# Mutating a nanobody against a HIRAN domain-containing protein

Target, a HIRAN domain-containing protein: MYEPSKHYATFNIRGMQFSESALVVGSLKVGDKLKLVPEFDNPFDSQAIAVYTGKTRLGYVPREMNELLSMFLYYGYEDAFTCRILAIDLTEHPAKQITAAIYIKDARKK

Starting nanobody, numbered sequentially along the chain: QVQLVESGGGLVQAGGSLRLSCAASGSTLSKYDMGWYRQAPGKQRELVAAISYLGRINYADSVKGRFTLSRDNAKNTVYLQMNSLKPEDTAVYYCNVNMGGPYWGQGTQVTVSS

Folding the sequences together gives this model.
Amino acid sequence: MYEPSKHYATFNIRGMQFSESALVVGSLKVGDKLKLVPEFDNPFDSQAIAVYTGKTRLGYVPREMNELLSMFLYYGYEDAFTCRILAIDLTEHPAKQITAAIYIKDARKK
Amino acid sequence: QVQLVESGGGLVQAGGSLRLSCAASGSTLSKYDMGWYRQAPGKQRELVAAISYLGRINYADSVKGRFTLSRDNAKNTVYLQMNSLKPEDTAVYYCNVNMGGPYWGQGTQVTVSS
Repeated sequence: MYEPSKHYATFNIRGMQFSESALVVGSLKVGDKLKLVPEFDNPFDSQAIAVYTGKTRLGYVPREMNELLSMFLYYGYEDAFTCRILAIDLTEHPAKQITAAIYIKDARKK
Repeated sequence: QVQLVESGGGLVQAGGSLRLSCAASGSTLSKYDMGWYRQAPGKQRELVAAISYLGRINYADSVKGRFTLSRDNAKNTVYLQMNSLKPEDTAVYYCNVNMGGPYWGQGTQVTVSS
């Protein structure tokens, strides 16, 4: 039988104070899927991983989590990961407003 | 890795003005969200002003009406025009690309004498 996904990491989305997130955060809900978009051509940090809802960049995965995740994404393993909103608190500082989690899908043969 | 360079700090009398610059050689800043921060001795680093890649600007309440943030895409530089300076504005000022972590440089010192 297919086994459930394994929790990889939980994080607060970074960089939200300055992103276009202010336009969309009111429509976000716990459990919403987010897209991890690596920015390999980013001249400031080639390991940067942007976090999107639809076409809107909400912010970024914290820099300290990027090394391993960026490596897997670089080699084409994006389908191994899912990202979802765990918590939203818009009364907090922007750096703590959205908590997301990344899970690893079980790709073992059944 | 491209680094950001802050410049334009110095000593100025209260009521005076300074313009800070944030530049990166060989890389466009207009694709990214950018911010100016400051840190006074014994205080936490705080946001002063930020600009999104689409040009939406936010200011801290303490600087609204006195500071103006702008971006010159042709020069690949972000500016912070600081007018009506107060001794409370004394701090090291940092620019940053607002992404997944701190990418702090050395900053530029602003000292406002009374």

Every structure and binding outcome described here is a computational prediction, not a measurement.

## Round 1: Y32A and G101L

Binder Y32 in CDR1 rests against target loop residues N42, P43 and F44, while G101 in CDR3 grazes target R63. When Y32A and G101L enter the starting design, the first incumbent, predicted binding is greatly weakened, and both are dropped.

L101 meets target R63, but A32 has no lasting partner. The nanobody shifts, losing framework contacts with target P43, F44 and F18. The missing ring may be responsible, though neither mutation is tested alone.

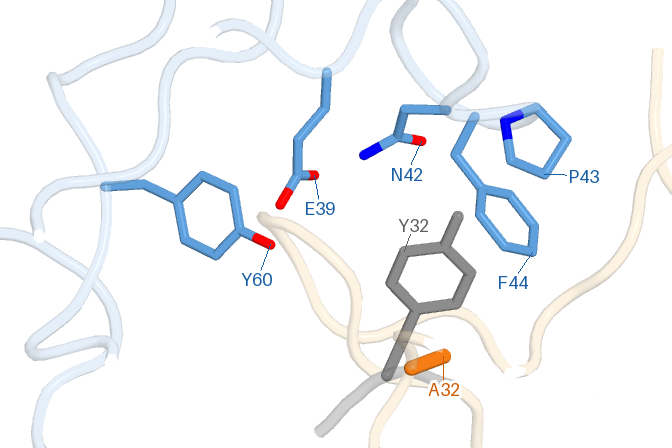
Y32A near target N42, P43 and F44, with the old side chain gray, the new one orange and target residues blue. In every panel, a dashed line is a polar contact in that particular model; the description keeps to bonds found in a majority of the models.

## Round 2: S52N and R56G

In CDR2, S52 hydrogen-bonds to target E20, while R56 forms a salt bridge with E20 and bonds to the target S19 backbone. Introducing S52N and R56G sharply lowers predicted affinity, so the incumbent stays.

The variant cannot be placed reliably on the target. Disrupting the polar network around E20 is a plausible cause.

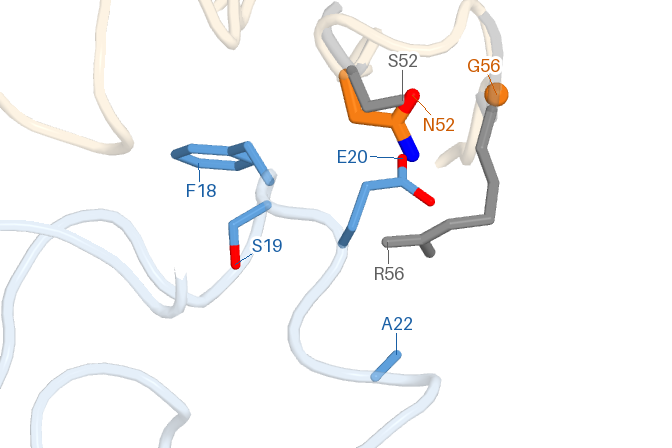
S52N and R56G overlaid on the earlier pose, beside target S19 and E20.

## Round 3: K31E and N98G

K31 in CDR1 only brushes target R57, as N98 in CDR3 does target G15 and Y60. With K31E and N98G, the binder is predicted to underperform the incumbent badly, and the pair is discarded.

No dependable binding mode emerges, and such light contacts do not explain the loss. Charge reversal or a more flexible CDR3 could contribute.

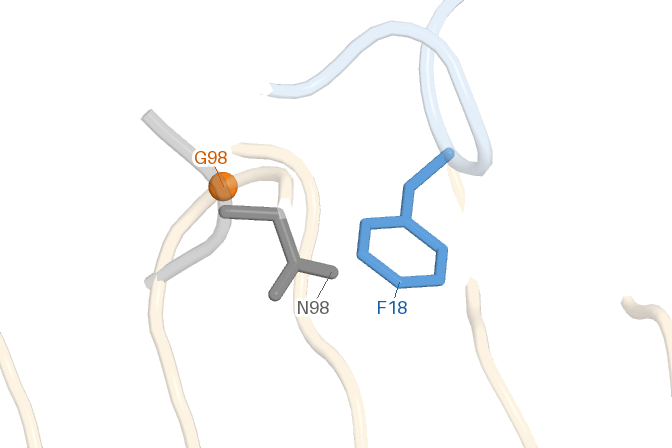
N98G overlaid on the earlier pose, with target F18.

## Round 4: S27G and P102T

S27 in CDR1 lies against target P43, and the backbone of P102 in CDR3 hydrogen-bonds to target R63. With S27G and P102T, the design is expected to rank above the incumbent as a binder, and replaces it.

Both positions lose contact, and framework V2 gives up its backbone bond to target P43. However, binder M99 and Y103 now reach target F44. The pair may help indirectly, by letting the loops settle around that ring.

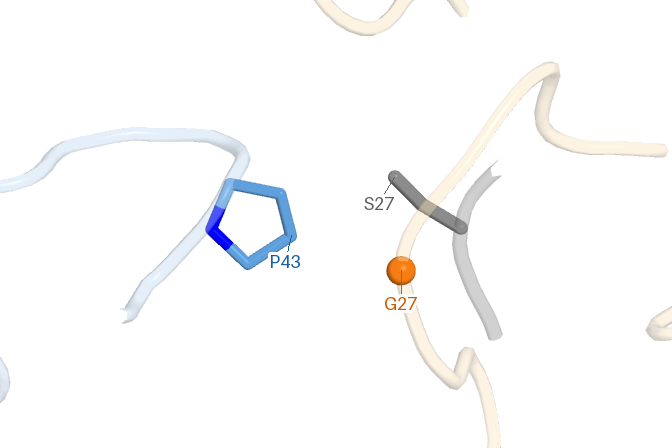
S27G beside target P43.

## Round 5: Y53S

Y53 in CDR2 lies across target E20 and R57 and hydrogen-bonds to the R57 backbone. When Y53S is introduced, modelled binding weakens, so tyrosine stays.

Serine still bonds to R57, but the ring's packing disappears, as does a backbone hydrogen bond from binder K31 to that arginine. A small polar group apparently cannot replace the broad aromatic surface.

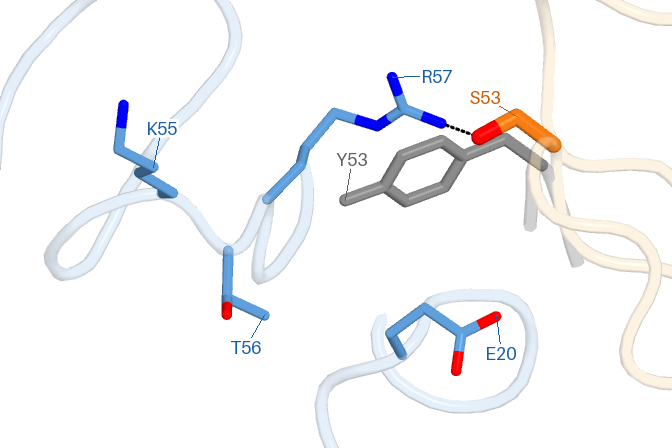
Y53S with target E20, K55, T56 and R57.

## Round 6: D33G and Y53W

D33 in CDR1 touches target F18 and forms a salt bridge with target R57, which binder Y53 also contacts. Introducing D33G and Y53W greatly lowers computed affinity, and neither is kept.

The variant's placement is uncertain. Glycine removes the charge that complements R57, and tryptophan may be too bulky, but their effects cannot be separated.

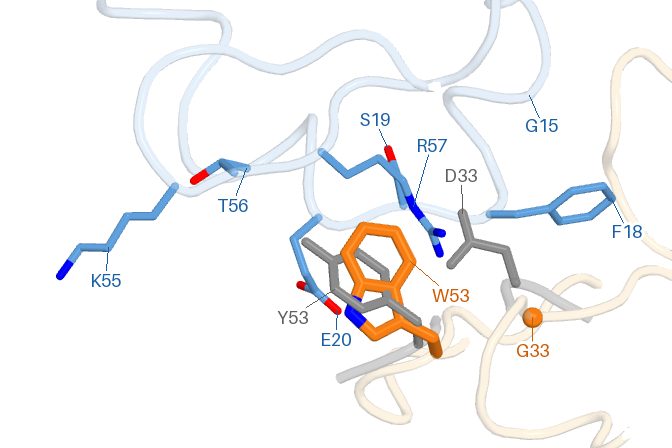
Y53W and D33G near target F18, E20 and R57.

## Round 7: Y32P and R56L

Binder Y32 covers target N42, P43 and F44, while binder R56 engages target S19 and E20. Carrying Y32P and R56L, the binder is predicted to fall far short of the incumbent, which remains.

No trustworthy complex results. Proline removes the ring and may distort CDR1, while leucine cannot form a salt bridge, so separate patches probably suffer together.

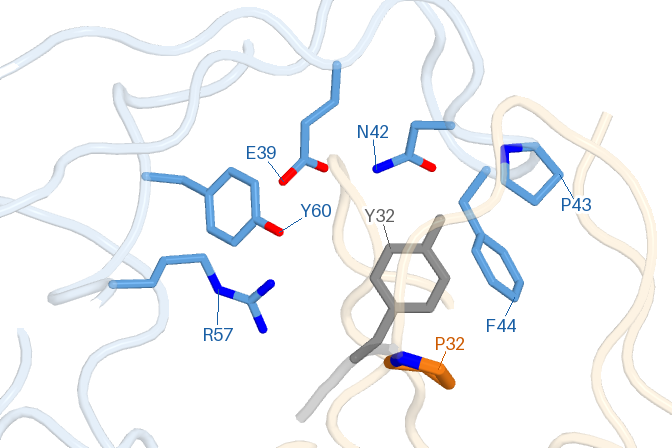
Y32P overlaid on the earlier pose, near target N42, P43 and F44.

## Round 8: L54Y and G101Q

L54 in CDR2 leans on target E20, and binder G101 skims target R63. With L54Y and G101Q, the design is expected to rank far below the incumbent and is set aside.

There is no reliable pose to interpret. Both variants that enlarge G101 fare poorly, hinting that CDR3 benefits from glycine here, although each carries another mutation.

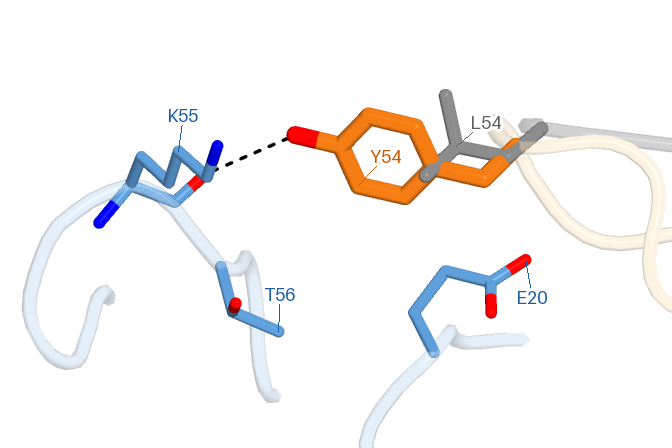
L54Y with target E20, K55 and T56.

## Round 9: M99A and G100P

In CDR3, M99 contacts target N42, F44 and Y60, and G100 shares a backbone hydrogen bond with target R63. When M99A and G100P are introduced, predicted binding weakens, and the incumbent holds.

A99 only grazes methionine's partners. P100 presses against target A48, Y60 and R63 but loses the backbone bond. Reduced packing at 99 could be the cause, as could proline's rigidity and lack of an amide hydrogen.

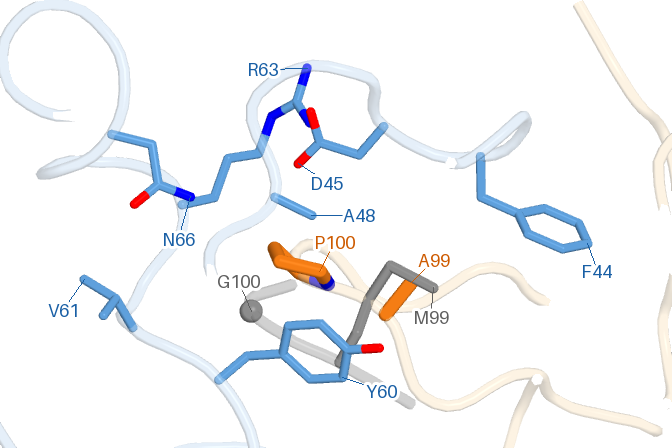
G100P and M99A near target F44, A48, Y60 and R63.

## Round 10: Y103R

Y103 in CDR3 sits against target F44, D45 and R63, hydrogen-bonding to D45 and R63. Introducing Y103R lowers predicted affinity, so it is rejected.

The new arginine puts positive charge near target R63. Across the interface, binder R56 loses its bonds to target S19 and E20. Repulsion and lost aromatic packing are likely reasons for the decline.

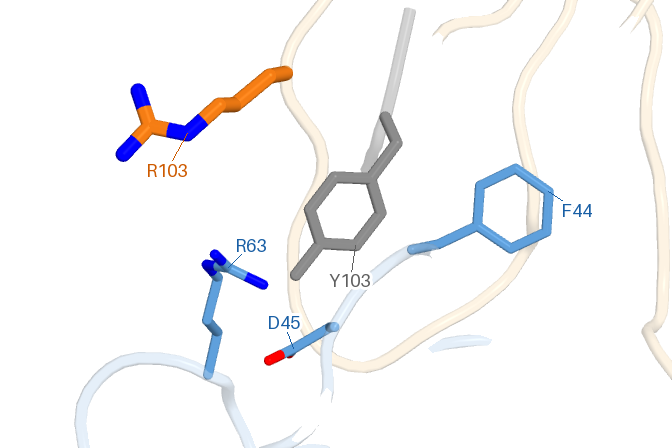
Y103R with target F44, D45 and R63.

## Round 11: L54R and N58Y

In CDR2, L54 touches target E20, while N58 has no consistent partner. With L54R and N58Y, the binder is predicted to outperform the incumbent, and both carry forward.

R54 keeps the E20 contact and adds hydrogen bonds to target T56 and the target K55 backbone. Y58 lies against target F18 and bonds to the target S19 backbone, while binder R56 now reaches target L23. Either mutation may help by extending CDR2's footprint.

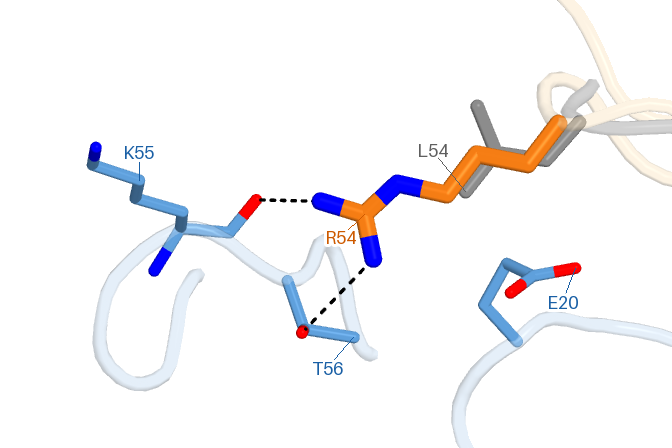
L54R with target E20, K55 and T56.

## Round 12: Y53S and G100P

Binder Y53 still spans target E20 and R57, and binder G100 still pairs with the target R63 backbone. With Y53S and G100P, the design is expected to rank far below the incumbent and is dropped.

S53 bonds to R57 without the ring's packing. P100 trades the backbone bond for contact with target R14 and Y60. Binder R54 and Y58 lose their bonds to target T56 and S19, respectively. Y53S is unfavorable alone in round 5, and proline may compound the damage.

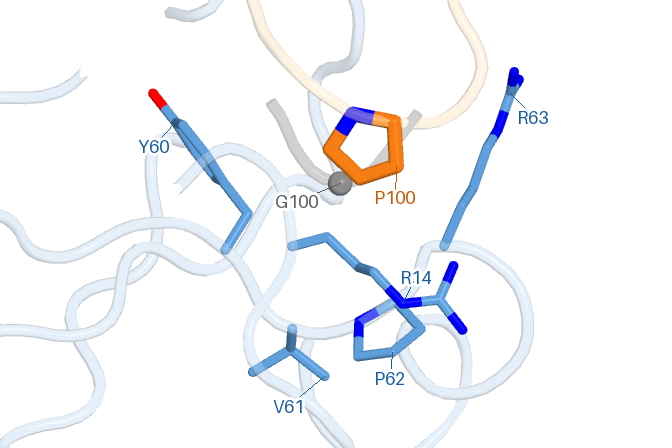
G100P near target R14, Y60 and R63.

## Round 13: M99A

Binder M99 contacts target N42, F44 and Y60 and, in this incumbent, shares a backbone bond with target G15. When M99A is introduced alone, predicted binding improves, giving a new incumbent.

A99 touches F44 and bonds to N42 through its backbone. Other interactions vanish, including the bonds from binder G100 to target R63 and binder Y103 to target D45, so contacts do not readily explain the gain. A smaller side chain may relieve crowding. The result also points to G100P as the liability in round 9, although the background differs.

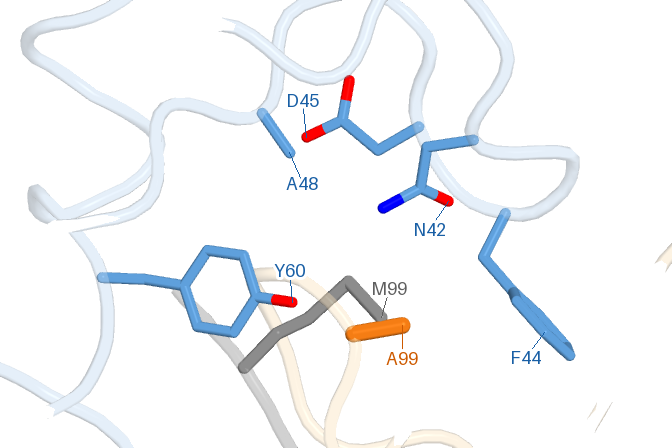
M99A near target N42, F44 and Y60.

## Round 14: Y103F

Binder Y103 now rests on target F44 and hydrogen-bonds to target R63. Introducing Y103F leaves predicted affinity about the same, and the incumbent keeps its tyrosine.

F103 lies against both residues, and binder Y32 regains contact with F44. Together with round 10, this suggests that the ring matters more than the hydroxyl.

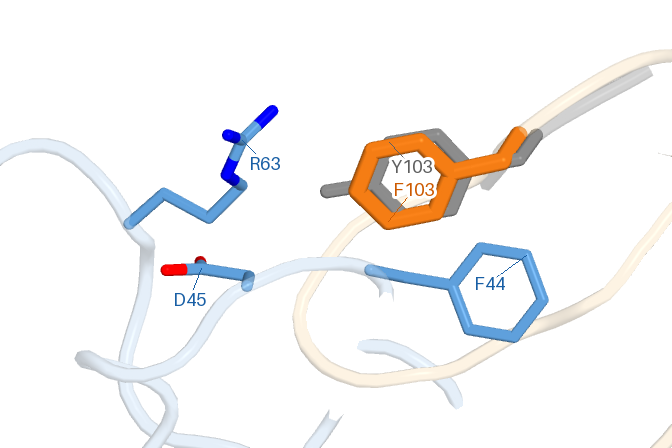
Y103F with target F44, D45 and R63.

## Round 15: Y32F and A99I

Binder Y32 touches target N42 and P43, while binder A99 engages target N42 and F44. With Y32F and A99I, the binder is predicted to underperform the incumbent by a wide margin, and neither is retained.

F32 adds contact with F44. I99 meets F44 and target Y60 but loses the N42 bond, and binder K31 loses a salt bridge with target D41. Branched isoleucine may fit CDR3 poorly, though the missing tyrosine hydroxyl could also matter.

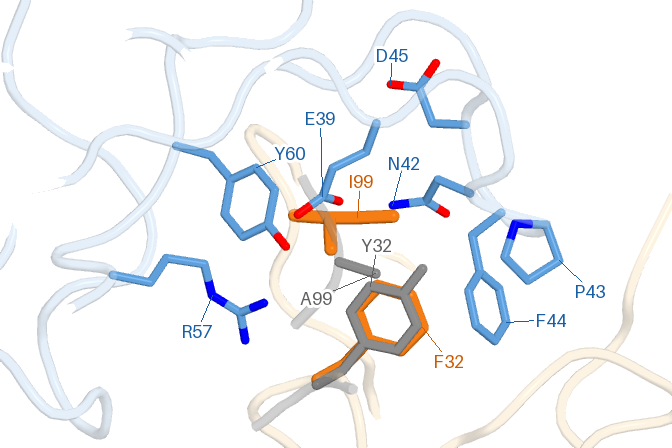
Y32F and A99I near target N42, P43, F44 and Y60.

## Round 16: V97G

V97, at the base of CDR3, nestles against target F44. With V97G, the design is expected to rank far below the incumbent as a binder, so valine stays.

This mutation alone leaves the complex without a dependable arrangement. Valine probably provides a hydrophobic seat for F44 and may also brace CDR3.

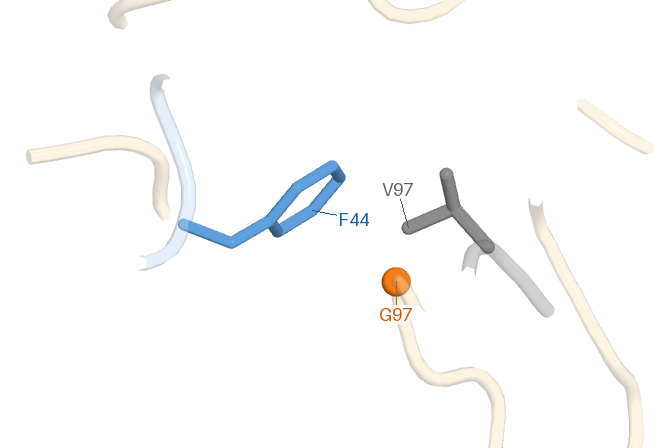
V97G beside target F44.

## Round 17: A99V and G100S

Binder A99 engages target N42 and F44, while binder G100 lightly touches target A48, Y60 and R63. When A99V and G100S are introduced, predicted binding is much weaker, and the incumbent stands.

S100 hydrogen-bonds to target D45 and the R63 backbone. V99 exchanges N42 and F44 for Y60, and binder Y58 loses its bond to target S19. As in round 15, branching at 99 may be costly, though replacing glycine could also strain the loop.

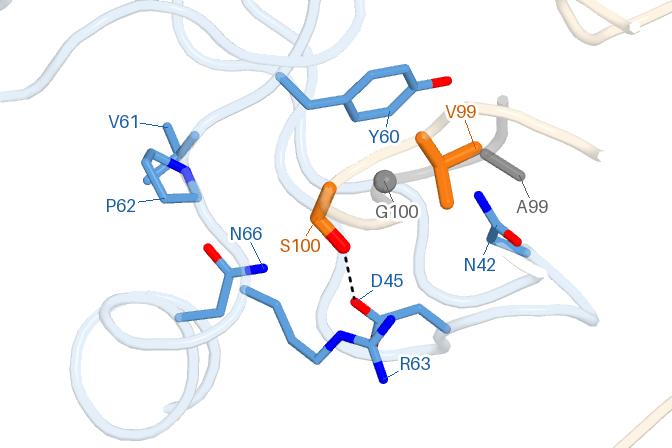
G100S and A99V near target N42, D45, Y60 and R63.

## The design with S27G, L54R, N58Y, M99A and P102T

The best design is the incumbent from round 13, which is predicted to bind far better than the starting nanobody.

Final sequence: QVQLVESGGGLVQAGGSLRLSCAASGGTLSKYDMGWYRQAPGKQRELVAAISYRGRIYYADSVKGRFTLSRDNAKNTVYLQMNSLKPEDTAVYYCNVNAGGTYWGQGTQVTVSS

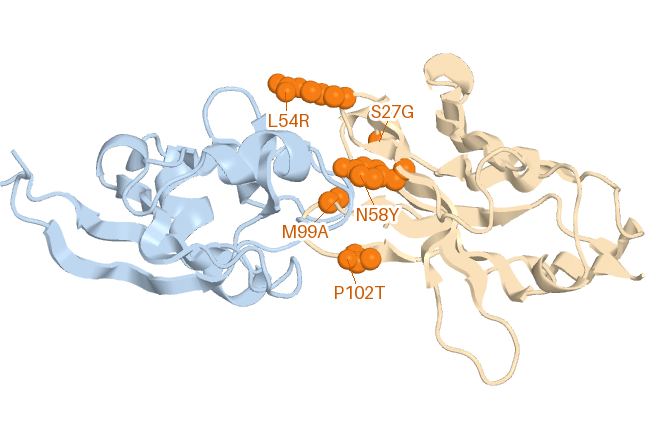
The final complex, with the target pale blue, the binder pale orange and side chains that differ from the start as orange spheres.

## What this target wants from a binder

The predictions favor a hydrophobic cradle for target P43 and F44, built from binder V2, L29, Y32, V97, A99 and Y103. Single mutations support valine over glycine at 97, alanine over methionine at 99, and tyrosine or phenylalanine at 103. G27 and T102 are favored as a pair, despite making little contact.

Around target E20 and R57, the predictions favor complementary charges and hydrogen bonds backed by aromatic rings. Binder S52 and R56 engage E20, while binder D33 and Y53 engage R57, with Y53 the only one tested alone. Binder R54 and Y58, introduced together, add contacts with target K55, T56, F18 and S19.

The predictions argue against stripping side chains from binder positions 53 or 97, or placing arginine at 103 beside target R63. With less certainty, because the mutations come in pairs, they also disfavor valine or isoleucine at 99 and replacing binder Y32, R56, G100 or G101. Extra contacts in CDR3 do not by themselves signal better predicted binding.